Designing a nanobody against a Nonomuraea aridisoli phospholipase

This site on the Nonomuraea aridisoli phospholipase mixes helices with loops, and oily side chains with polar groups. A binder has to cover the oily parts without leaving a buried polar group unpaired. No experiment underlies this account: the structures and the binding outcomes are all predictions.

Target sequence: MTACAPSTAAVASVASAVVESGHPSVAAVSSVRVVTMEQKLAALAVLTQPTTAGATTWRAAWERRASLTEFGFDWSSDLCSGAMDMPLTFDFRMPCRRHDFGYRNYRSVGRFAEHKARVDNAFLFDMRTVCARVKGVREATCRGIAWSYYQAVRRFGSLARNQDTARVPGV

Starting nanobody: QVQLVETGGGLVQPGGSLRLSCTASGFSVSDYAMTWYRQAPGKQRELVAVINPTNDSTNYTDSVRGRFTISRDNTKNMVYLQMNSLKPEDTAVYYCNVVFSGSWGQGTQVTVSS

Co-folded model of the target and the binder:
């Protein structure tokens, strides 16, 4: 699964938090835990798997992100950059959100190069899940676009972001 | 090694037209979604248009839809942006890129002014 074995406590904490309603249990809220880096890395490993369980766990965590604060995750996303969010009405917004999550949080903990490939594989998995709900010949078109997005992040995906918003010299 | 070189920018009056060109090397434009972005002074870079390899399907940001057309020539390994009915708010540096790439060329300046 990963080169680094996740802490059992951190994995259980993520699973418990995302299974419950919109908040941690009353006991968990009244004794909010500050997690170690090892616990955060274990949670990241669970949330970035190219599997149904990984995607489902991540989605539940994302929906409760305002109250899931013990890990200090960056939940920000620029989706697929607007016009690429819903190519031919195929909705890749959540796949792009989880991909951004993997990139940004592994960057934040200094482990991006080590986990990039798995995060990109999870992106393909998520887009293919969207495409599997599409009927007929449109499914093949959906999978073709998904493949082109995956190949692009594999070859060109990086930590470089719109941090290049420095002013263009005036005209 | 990967390079993208944008050309065709210039000064044009409102209502005018320009055609931007992007020459790619180090990869085939037929394999990836190709994009045009623009960056106006003091603003973040924004996506303008995308062309997908699957059936050459395209999409545009709302402010340019119906006025701009993205296309590509796979044999020349080039991507184009035809810009018609230009407005002062189209003034920006225009960049060609592969989707999801964070590496940018020099871009080409488009200035729409009376």
């Amino acid at each position: 699964m990963t080169a680094c074995a996740p802490s059992t406590a951190a994995v259980a904490s993520v699973a418990s938090a995302v299974v419950e309603s919109g908040h941690p249990s009353v006991a968990a809220v009244s004794s909010v835990r500050v997690v170690t880096m090892e616990q955060k890395l274990a949670a990241l490993a669970v949330l970035t798997q190219p599997t149904t369980a990984g995607a489902t766990t991540w989605r539940a965590a994302w929906e409760r992100r305002a109250s899931l604060t013990e890990f200090g995750f960056d939940w920000s996303s620029d989706l697929c950059s607007g016009a690429m969010d819903m190519p031919l009405t195929f909705d890749f917004r959540m796949p792009c959100r989880r991909h951004d999550f993997g990139y940004r949080n592994y960057r934040s903990v200094g482990r991006f190069a080590e986990h990039k490939a798995r995060v990109d594989n999870a992106f393909l998995f998520d887009m293919r899940t969207v495409c599997a709900r599409v009927k007929g010949v449109r499914e093949a078109t959906c999978r073709g676009i998904a493949w082109s997005y995956y190949q692009a992040v594999r070859r060109f995906g990086s930590l470089a972001r719109n941090q290049d918003t420095a002013r263009v010299p005036g005209v | 090694q990967v390079q993208l070189v944008e050309t065709g920018g210039g000064l044009v009056q409102p209502g005018g037209s320009l055609r931007l060109s992007c020459t790619a090397s180090g990869f085939s434009v037929s394999d990836y979604a190709m994009t045009w972005y623009r960056q106006a002074p003091g603003k973040q870079r924004e996506l303008v248009a995308v062309i997908n390899p699957t059936n050459d399907s395209t999409n545009y940001t709302d402010s340019v839809r119906g006025r701009f057309t993205i296309s590509r020539d796979n044999t020349k390994n080039m991507v184009y942006l035809q810009m018609n009915s230009l407005k002062p708010e189209d003034t920006a540096v225009y960049y060609c890129n592969v989707v999801f790439s964070g590496s940018w060329g020099q871009g080409t300046q488009v200035t729409v002014s009376s």

Residues are numbered sequentially along each chain, not by an antibody scheme. All substitutions are in the nanobody, whose binding loops are CDR1, CDR2 and CDR3. Each candidate is made from and compared with the reference, the best design so far.

1. What happens with aspartate in place of Phe27 in CDR1 and arginine in place of Asn55 in CDR2? Prediction: The candidate underperforms badly in silico. Phe27 rests against target Phe156 in the reference, while Asn55 only grazes target Thr141. The candidate has no reliable pose. Trading an aromatic contact for a charge may be costly, but the arginine could also be responsible. The starting design remains the reference.

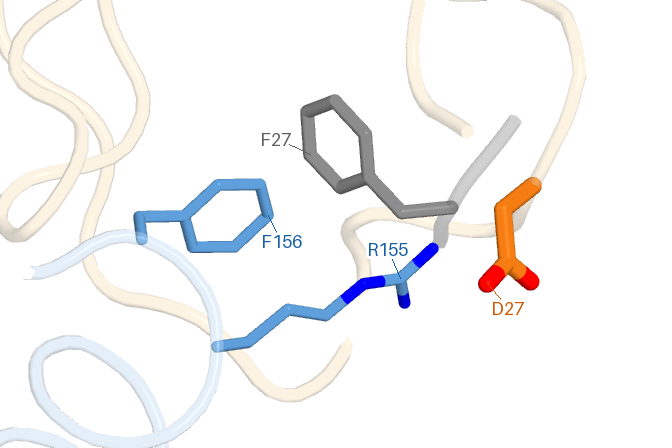
Aspartate in place of Phe27, overlaid on the reference pose near target Arg155 and Phe156, with the old side chain gray, the new one orange and target residues blue. Dashes in these pictures mark polar contacts in a single prediction; a bond that most other predictions lack is treated as absent in the text.

2. How does CDR2 respond to glutamate in place of Val50 and asparagine in place of Thr54? Prediction: Binding is stronger in the model. Val50 simply lies against target Met84. Glu50 keeps that contact, reaches target Tyr149, and hydrogen-bonds to both the Met84 backbone and Tyr149, so its carboxylate has partners. Asn54 gives up threonine's contact with target Thr141 and just brushes Gly144. The pose shifts, and nanobody Tyr37 gains a hydrogen bond to the backbone of target Gly82. Glutamate is the likelier contributor, though it is not tested alone. Both substitutions enter the reference.

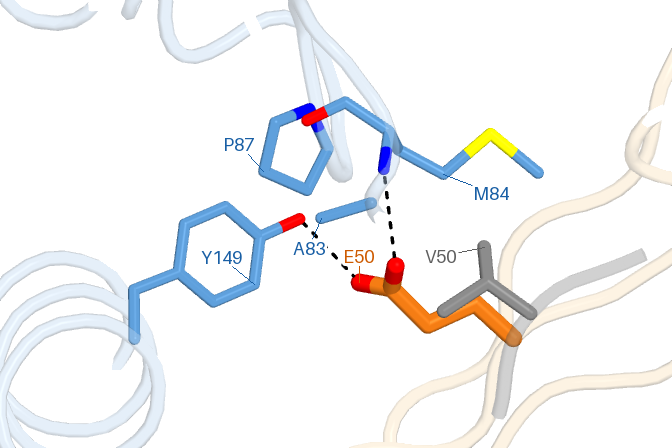
Glutamate in place of Val50, with target Ala83, Met84, Pro87 and Tyr149.

3. What follows from glycine in place of Asn59 in CDR2 and glutamate in place of Phe100 in CDR3? Prediction: Computed binding is far weaker. Asn59 lies against target Met84, Pro87 and Leu88 and hydrogen-bonds to the Leu88 backbone. Phe100 fills a largely hydrophobic pocket that includes target Cys80, Phe123, Tyr149 and Val153. No convincing complex emerges once both change. Glycine removes a bonding side chain and glutamate offers a charge to an oily pocket, and either could be enough. The pair is dropped.

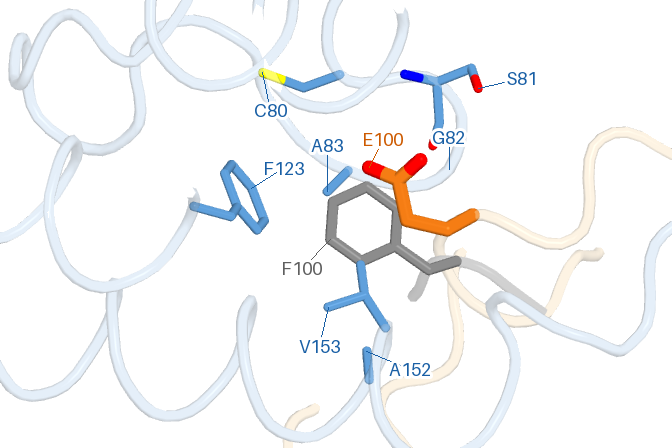
Glutamate in place of Phe100, with target Cys80, Gly82, Phe123 and Val153.

4. What about tyrosine in place of Phe27 and asparagine in place of Ala33, both in CDR1? Prediction: This pair falls far below the reference in silico. Phe27 now only skims target Arg155, and Tyr27 stays similarly peripheral, near Arg155 and Phe156. Where Ala33 lightly touches target Ser148 and Tyr149, Asn33 hydrogen-bonds to the first and presses on the second. Nanobody Asn54 gains a bond to the backbone of target Gly144, while Phe100 loses its backbone bond to target Gly82. These contacts do not explain so large a decline, and neither substitution is kept.

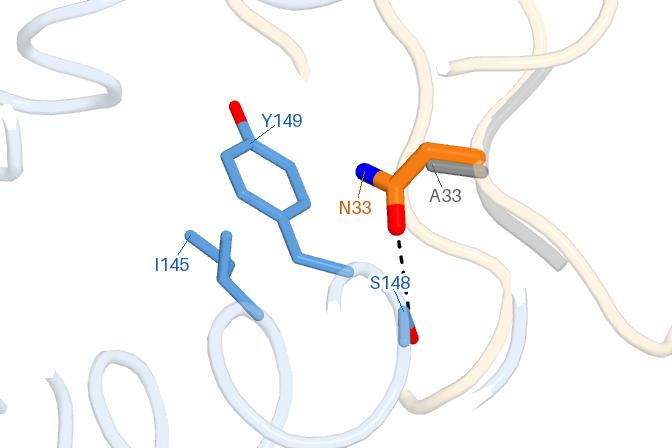
Asparagine in place of Ala33, with target Ile145, Ser148 and Tyr149.

5. How does the design fare with asparagine in place of Ser57 in CDR2 and aspartate in place of Ser101 in CDR3? Prediction: Modelled binding weakens sharply. Both serines make only glancing contacts, Ser57 with target Leu88, Thr141 and Ile145, and Ser101 with target Phe156. The candidate cannot be placed with confidence. A carboxylate beside an aromatic face may pay to shed water and get little back, although the asparagine is not cleared. The reference stands.

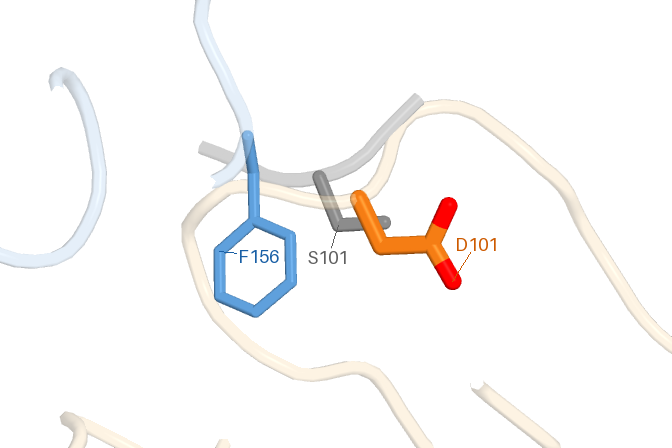
Aspartate in place of Ser101, overlaid on the reference pose beside target Phe156.

6. What does tryptophan in place of Ser57 do in CDR2? Prediction: Computed binding is about the same. The large ring turns serine's faint contacts into real packing against target Leu88 and Thr141. Nearby, however, nanobody Asn59 loses its contact with target Pro87 and its hydrogen bond to the Leu88 backbone. The gain and the loss plausibly cancel, and serine stays.

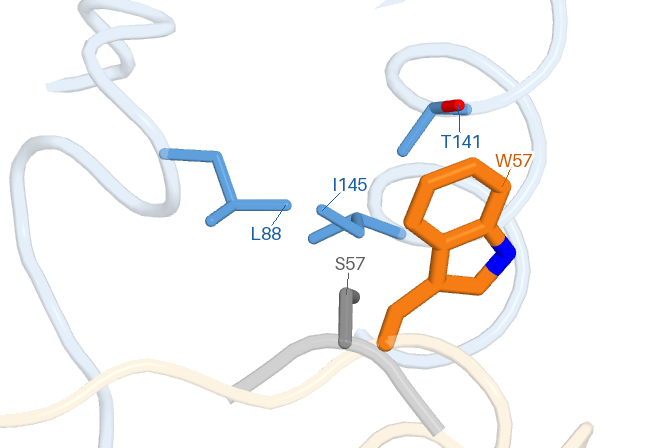
Tryptophan in place of Ser57, with target Leu88, Thr141 and Ile145.

7. What is the effect of glycine in place of Phe100 in CDR3? Prediction: Predicted binding is much weaker. The phenyl ring's contacts with target Cys80, Phe123, Tyr149 and Val153 disappear, as does the backbone bond to Gly82. Gly100 merely brushes target Ser81, Ala152, Phe156 and Gly157, and a new contact between nanobody Val99 and target Ala152 does not compensate. This lone substitution points to Phe100 as an anchor, probably because it fills the pocket, though glycine may also loosen the loop. Phenylalanine is retained.

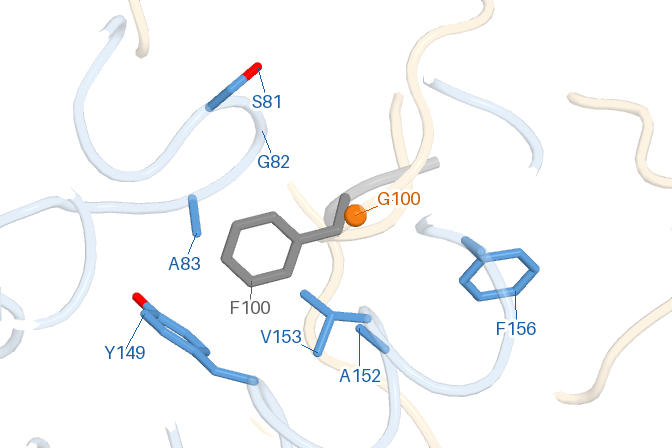
Glycine in place of Phe100, with target Gly82, Tyr149, Ala152, Val153 and Phe156.

8. What comes of serine in place of Tyr32 in CDR1 and leucine in place of Glu50 in CDR2? Prediction: The candidate underperforms by a wide margin in silico. Tyr32 covers target Gln151, Ala152, Arg155 and Phe156 and hydrogen-bonds to Arg155, while Glu50 bonds to target Met84 and Tyr149. No dependable pose is found. Serine is too small to cover that stretch of helix, and leucine's side chain cannot hydrogen-bond, so both may contribute. Neither is carried forward.

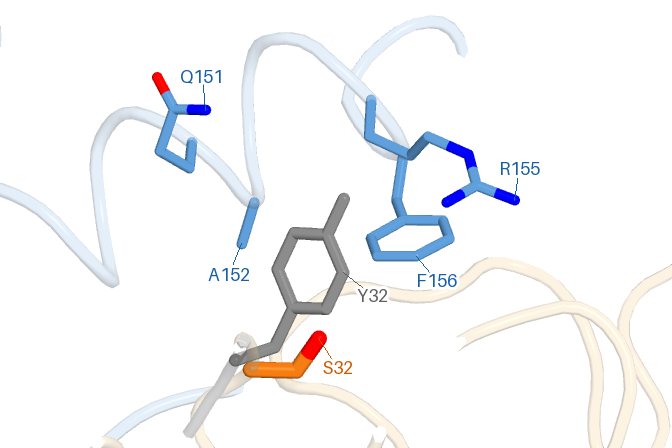
Serine in place of Tyr32, overlaid on the reference pose near target Gln151, Ala152, Arg155 and Phe156.

9. How does proline in place of Ala33 affect CDR1? Prediction: It outperforms the reference in silico. Alanine hardly reaches target Ser148 and Tyr149, whereas the proline ring sits against both. Nanobody Asn54 also settles onto target Gly144, although Phe100 loses its backbone bond to target Gly82. Proline probably helps by filling a small gap with nonpolar atoms, and it may stiffen the loop as well. Pro33 joins the reference.

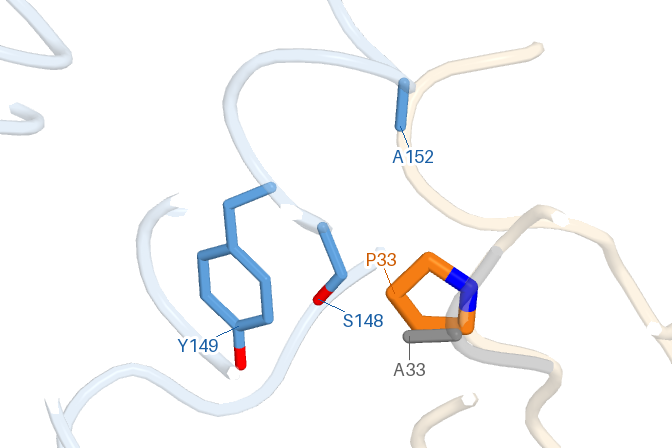
Proline in place of Ala33, with target Ser148, Tyr149 and Ala152.

10. What happens in CDR2 with asparagine in place of Glu50 and arginine in place of Asn59? Prediction: Binding is computed to be weaker. Both new residues touch target Met84, but the shorter Asn50 bonds to the backbone of target Gly82 instead of to Met84 and Tyr149. Arg59 lacks asparagine's contacts with target Pro87 and Leu88, including the hydrogen bond. The pose shifts, and nanobody Tyr32 loses its packing on target Arg155. The new bonds, including that from nanobody Thr35 to target Gly82, apparently fail to repay these losses. The pair is set aside.

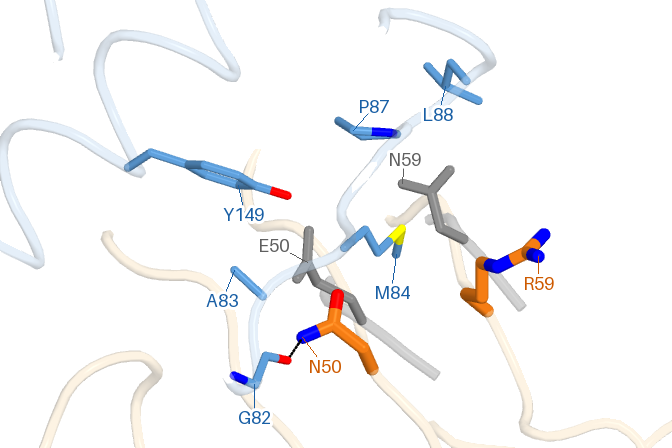
Asparagine in place of Glu50 and arginine in place of Asn59, with target Gly82, Met84, Pro87, Leu88 and Tyr149.

11. And histidine in place of Asn59, alone in CDR2? Prediction: The candidate underperforms in silico. His59 still lies against target Met84 and Leu88, but loses the Pro87 contact and the hydrogen bond to the Leu88 backbone. Asparagine's compact amide seems to fit this loop in a way the bulkier ring does not. Asn59 stays.

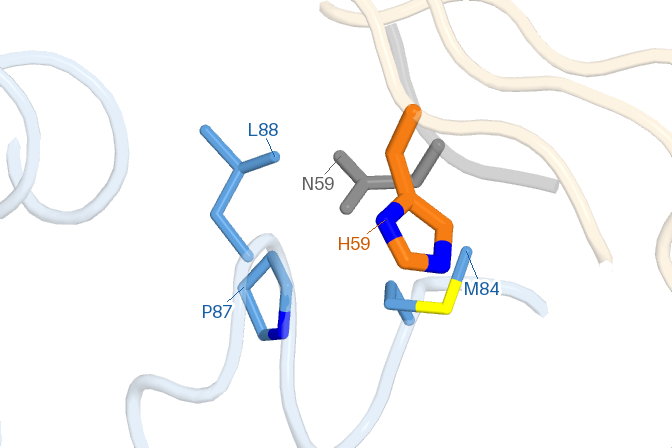
Histidine in place of Asn59, with target Met84, Pro87 and Leu88.

12. What results from isoleucine in place of Thr58 in CDR2 and lysine in place of Ser101 in CDR3? Prediction: Expected binding is far weaker. Thr58 scarcely meets target Leu88, while Ser101 now sits against target Phe156. The candidate yields no trustworthy pose. As with aspartate earlier, a charge at position 101 may suit this spot poorly, but the isoleucine cannot be ruled out. The reference is unchanged.

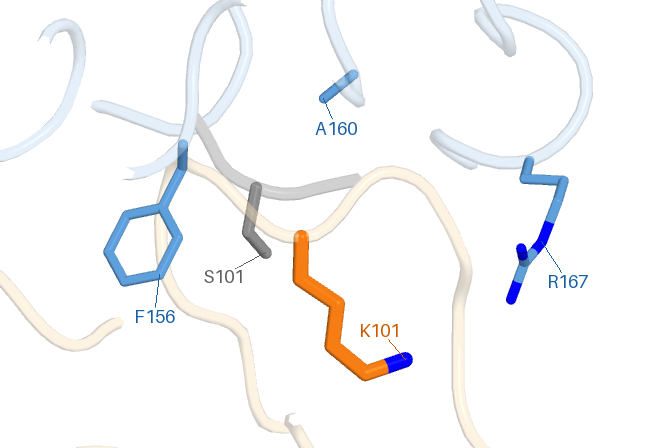
Lysine in place of Ser101, overlaid on the reference pose near target Phe156, Ala160 and Arg167.

13. How does the design take aspartate in place of Pro33 in CDR1 and aspartate in place of Ser101 in CDR3? Prediction: Modelled binding drops steeply. Pro33 nestles against target Ser148 and Tyr149, and Ser101 against target Phe156. With both replaced, the complex has no well-defined arrangement. Each substitution puts a carboxylate where an uncharged residue meets an aromatic one, a plausible cost that cannot be divided between them. Both are discarded.

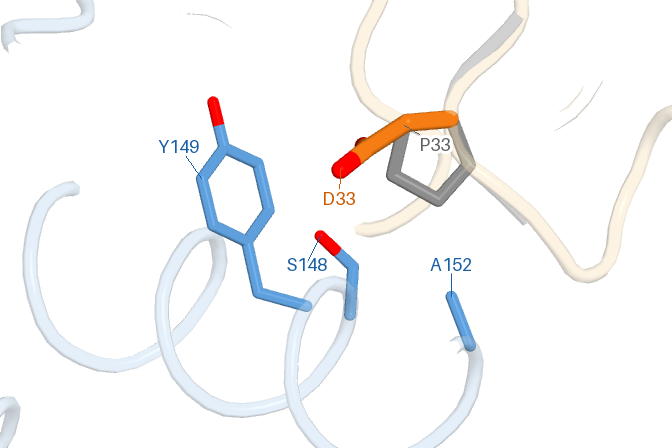
Aspartate in place of Pro33, overlaid on the reference pose near target Ser148, Tyr149 and Ala152.

14. What about asparagine in place of Asp31 in CDR1 and alanine in place of Val99 in CDR3? Prediction: The pair gives stronger predicted binding. Position 31 makes no lasting target contact before or after. Val99 presses on target Gly82 and Ala83, which Ala99 touches only lightly. Nanobody Phe100 gains contact with target Cys96 and a backbone bond to Ser81, while losing Ala152. Nanobody Thr35 bonds to the backbone of target Gly82, and Glu50 loses its packing on target Tyr149. The smaller alanine may let its neighbors seat better, but removing the charge at 31 could also matter. Both substitutions pass into the reference.

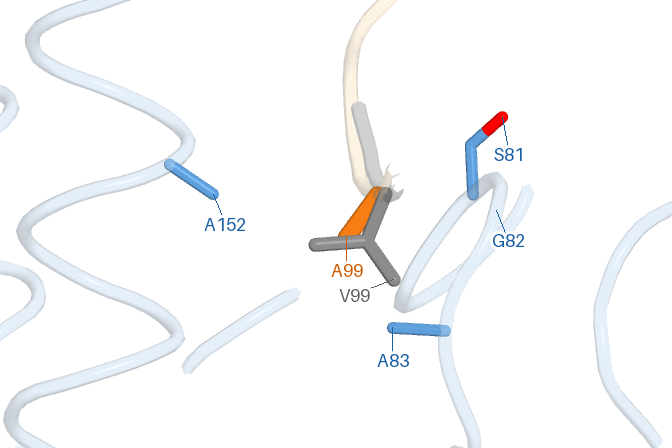
Alanine in place of Val99, with target Ser81, Gly82, Ala83 and Ala152.

15. What follows from threonine in place of Asn54 in CDR2 and tyrosine in place of Phe100 in CDR3? Prediction: The candidate is roughly level with the reference in silico. Asn54 hydrogen-bonds to the backbone of target Thr141, whereas Thr54 bonds to the backbones of Gly144 and Ile145. Tyr100 keeps target Ala83, Phe123 and Val153 and adds Ala152, but loses Cys80, Cys96 and Tyr149, and its backbone bond moves from Ser81 to Gly82. Both substitutions may be tolerated, or one may offset the other. Neither is adopted.

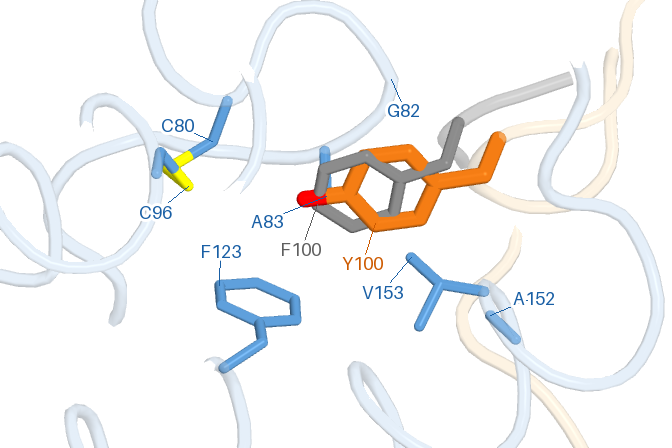
Tyrosine in place of Phe100, with target Cys80, Gly82, Cys96, Phe123 and Val153.

16. What happens with leucine in place of Phe27 in CDR1 and serine in place of Ala99 in CDR3? Prediction: Binding comes out weaker in the model. Leu27 rests on target Phe156, as phenylalanine does in this reference. Ser99 goes beyond alanine's light touches, hydrogen-bonding to the backbone of target Gly82 and lying against Ala83. Meanwhile, nanobody Thr35, Asn54 and Phe100 lose their bonds to target Gly82, Thr141 and Ser81, respectively, though Tyr32 gains a bond to target Arg155. Serine may disturb the existing network, but leucine's share is unknown. The reference holds.

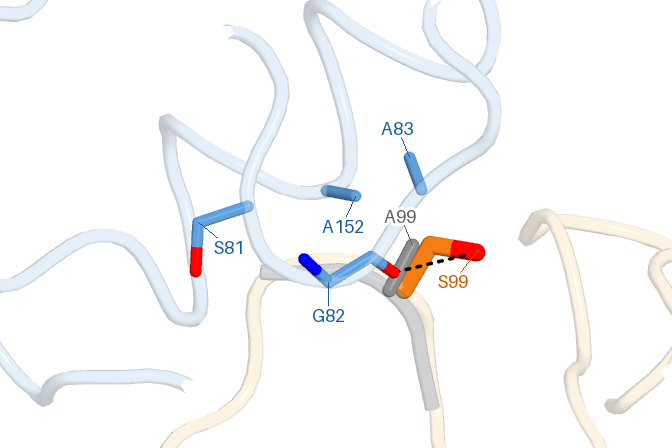
Serine in place of Ala99, with target Ser81, Gly82, Ala83 and Ala152.

The best design overall is candidate 14, which carries Asn31, Pro33, Glu50, Asn54 and Ala99. It far outperforms the starting nanobody in silico, and its interface is predicted with confidence.

Final nanobody: QVQLVETGGGLVQPGGSLRLSCTASGFSVSNYPMTWYRQAPGKQRELVAEINPNNDSTNYTDSVRGRFTISRDNTKNMVYLQMNSLKPEDTAVYYCNVAFSGSWGQGTQVTVSS

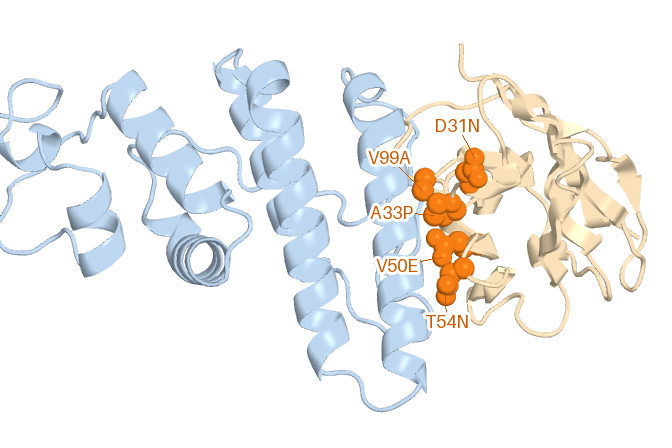
The final complex, with the target pale blue, the nanobody pale orange and the side chains that differ from the start as orange spheres.

What does this target want from a binder? The predictions favor an aromatic anchor at nanobody position 100, in the pocket lined by target Cys80, Cys96, Phe123, Tyr149 and Val153. They favor proline at 33, against target Ser148 and Tyr149, and asparagine at 59, bonded to the backbone of target Leu88. On the less certain evidence of paired substitutions, they also favor glutamate at 50 to bond with target Met84 and Tyr149, a small nonpolar residue at 99, and Phe27, Tyr32 and Ser101 around target Phe156.

The predictions argue against emptying the pocket or enlarging residue 59, and show no advantage for tryptophan at 57. Charges at 27, 33, 100 or 101 appear only in candidates with much weaker computed binding, though always alongside another substitution. A new hydrogen bond or a larger contact is no guarantee of improvement, so each is best judged together with what its neighbors lose.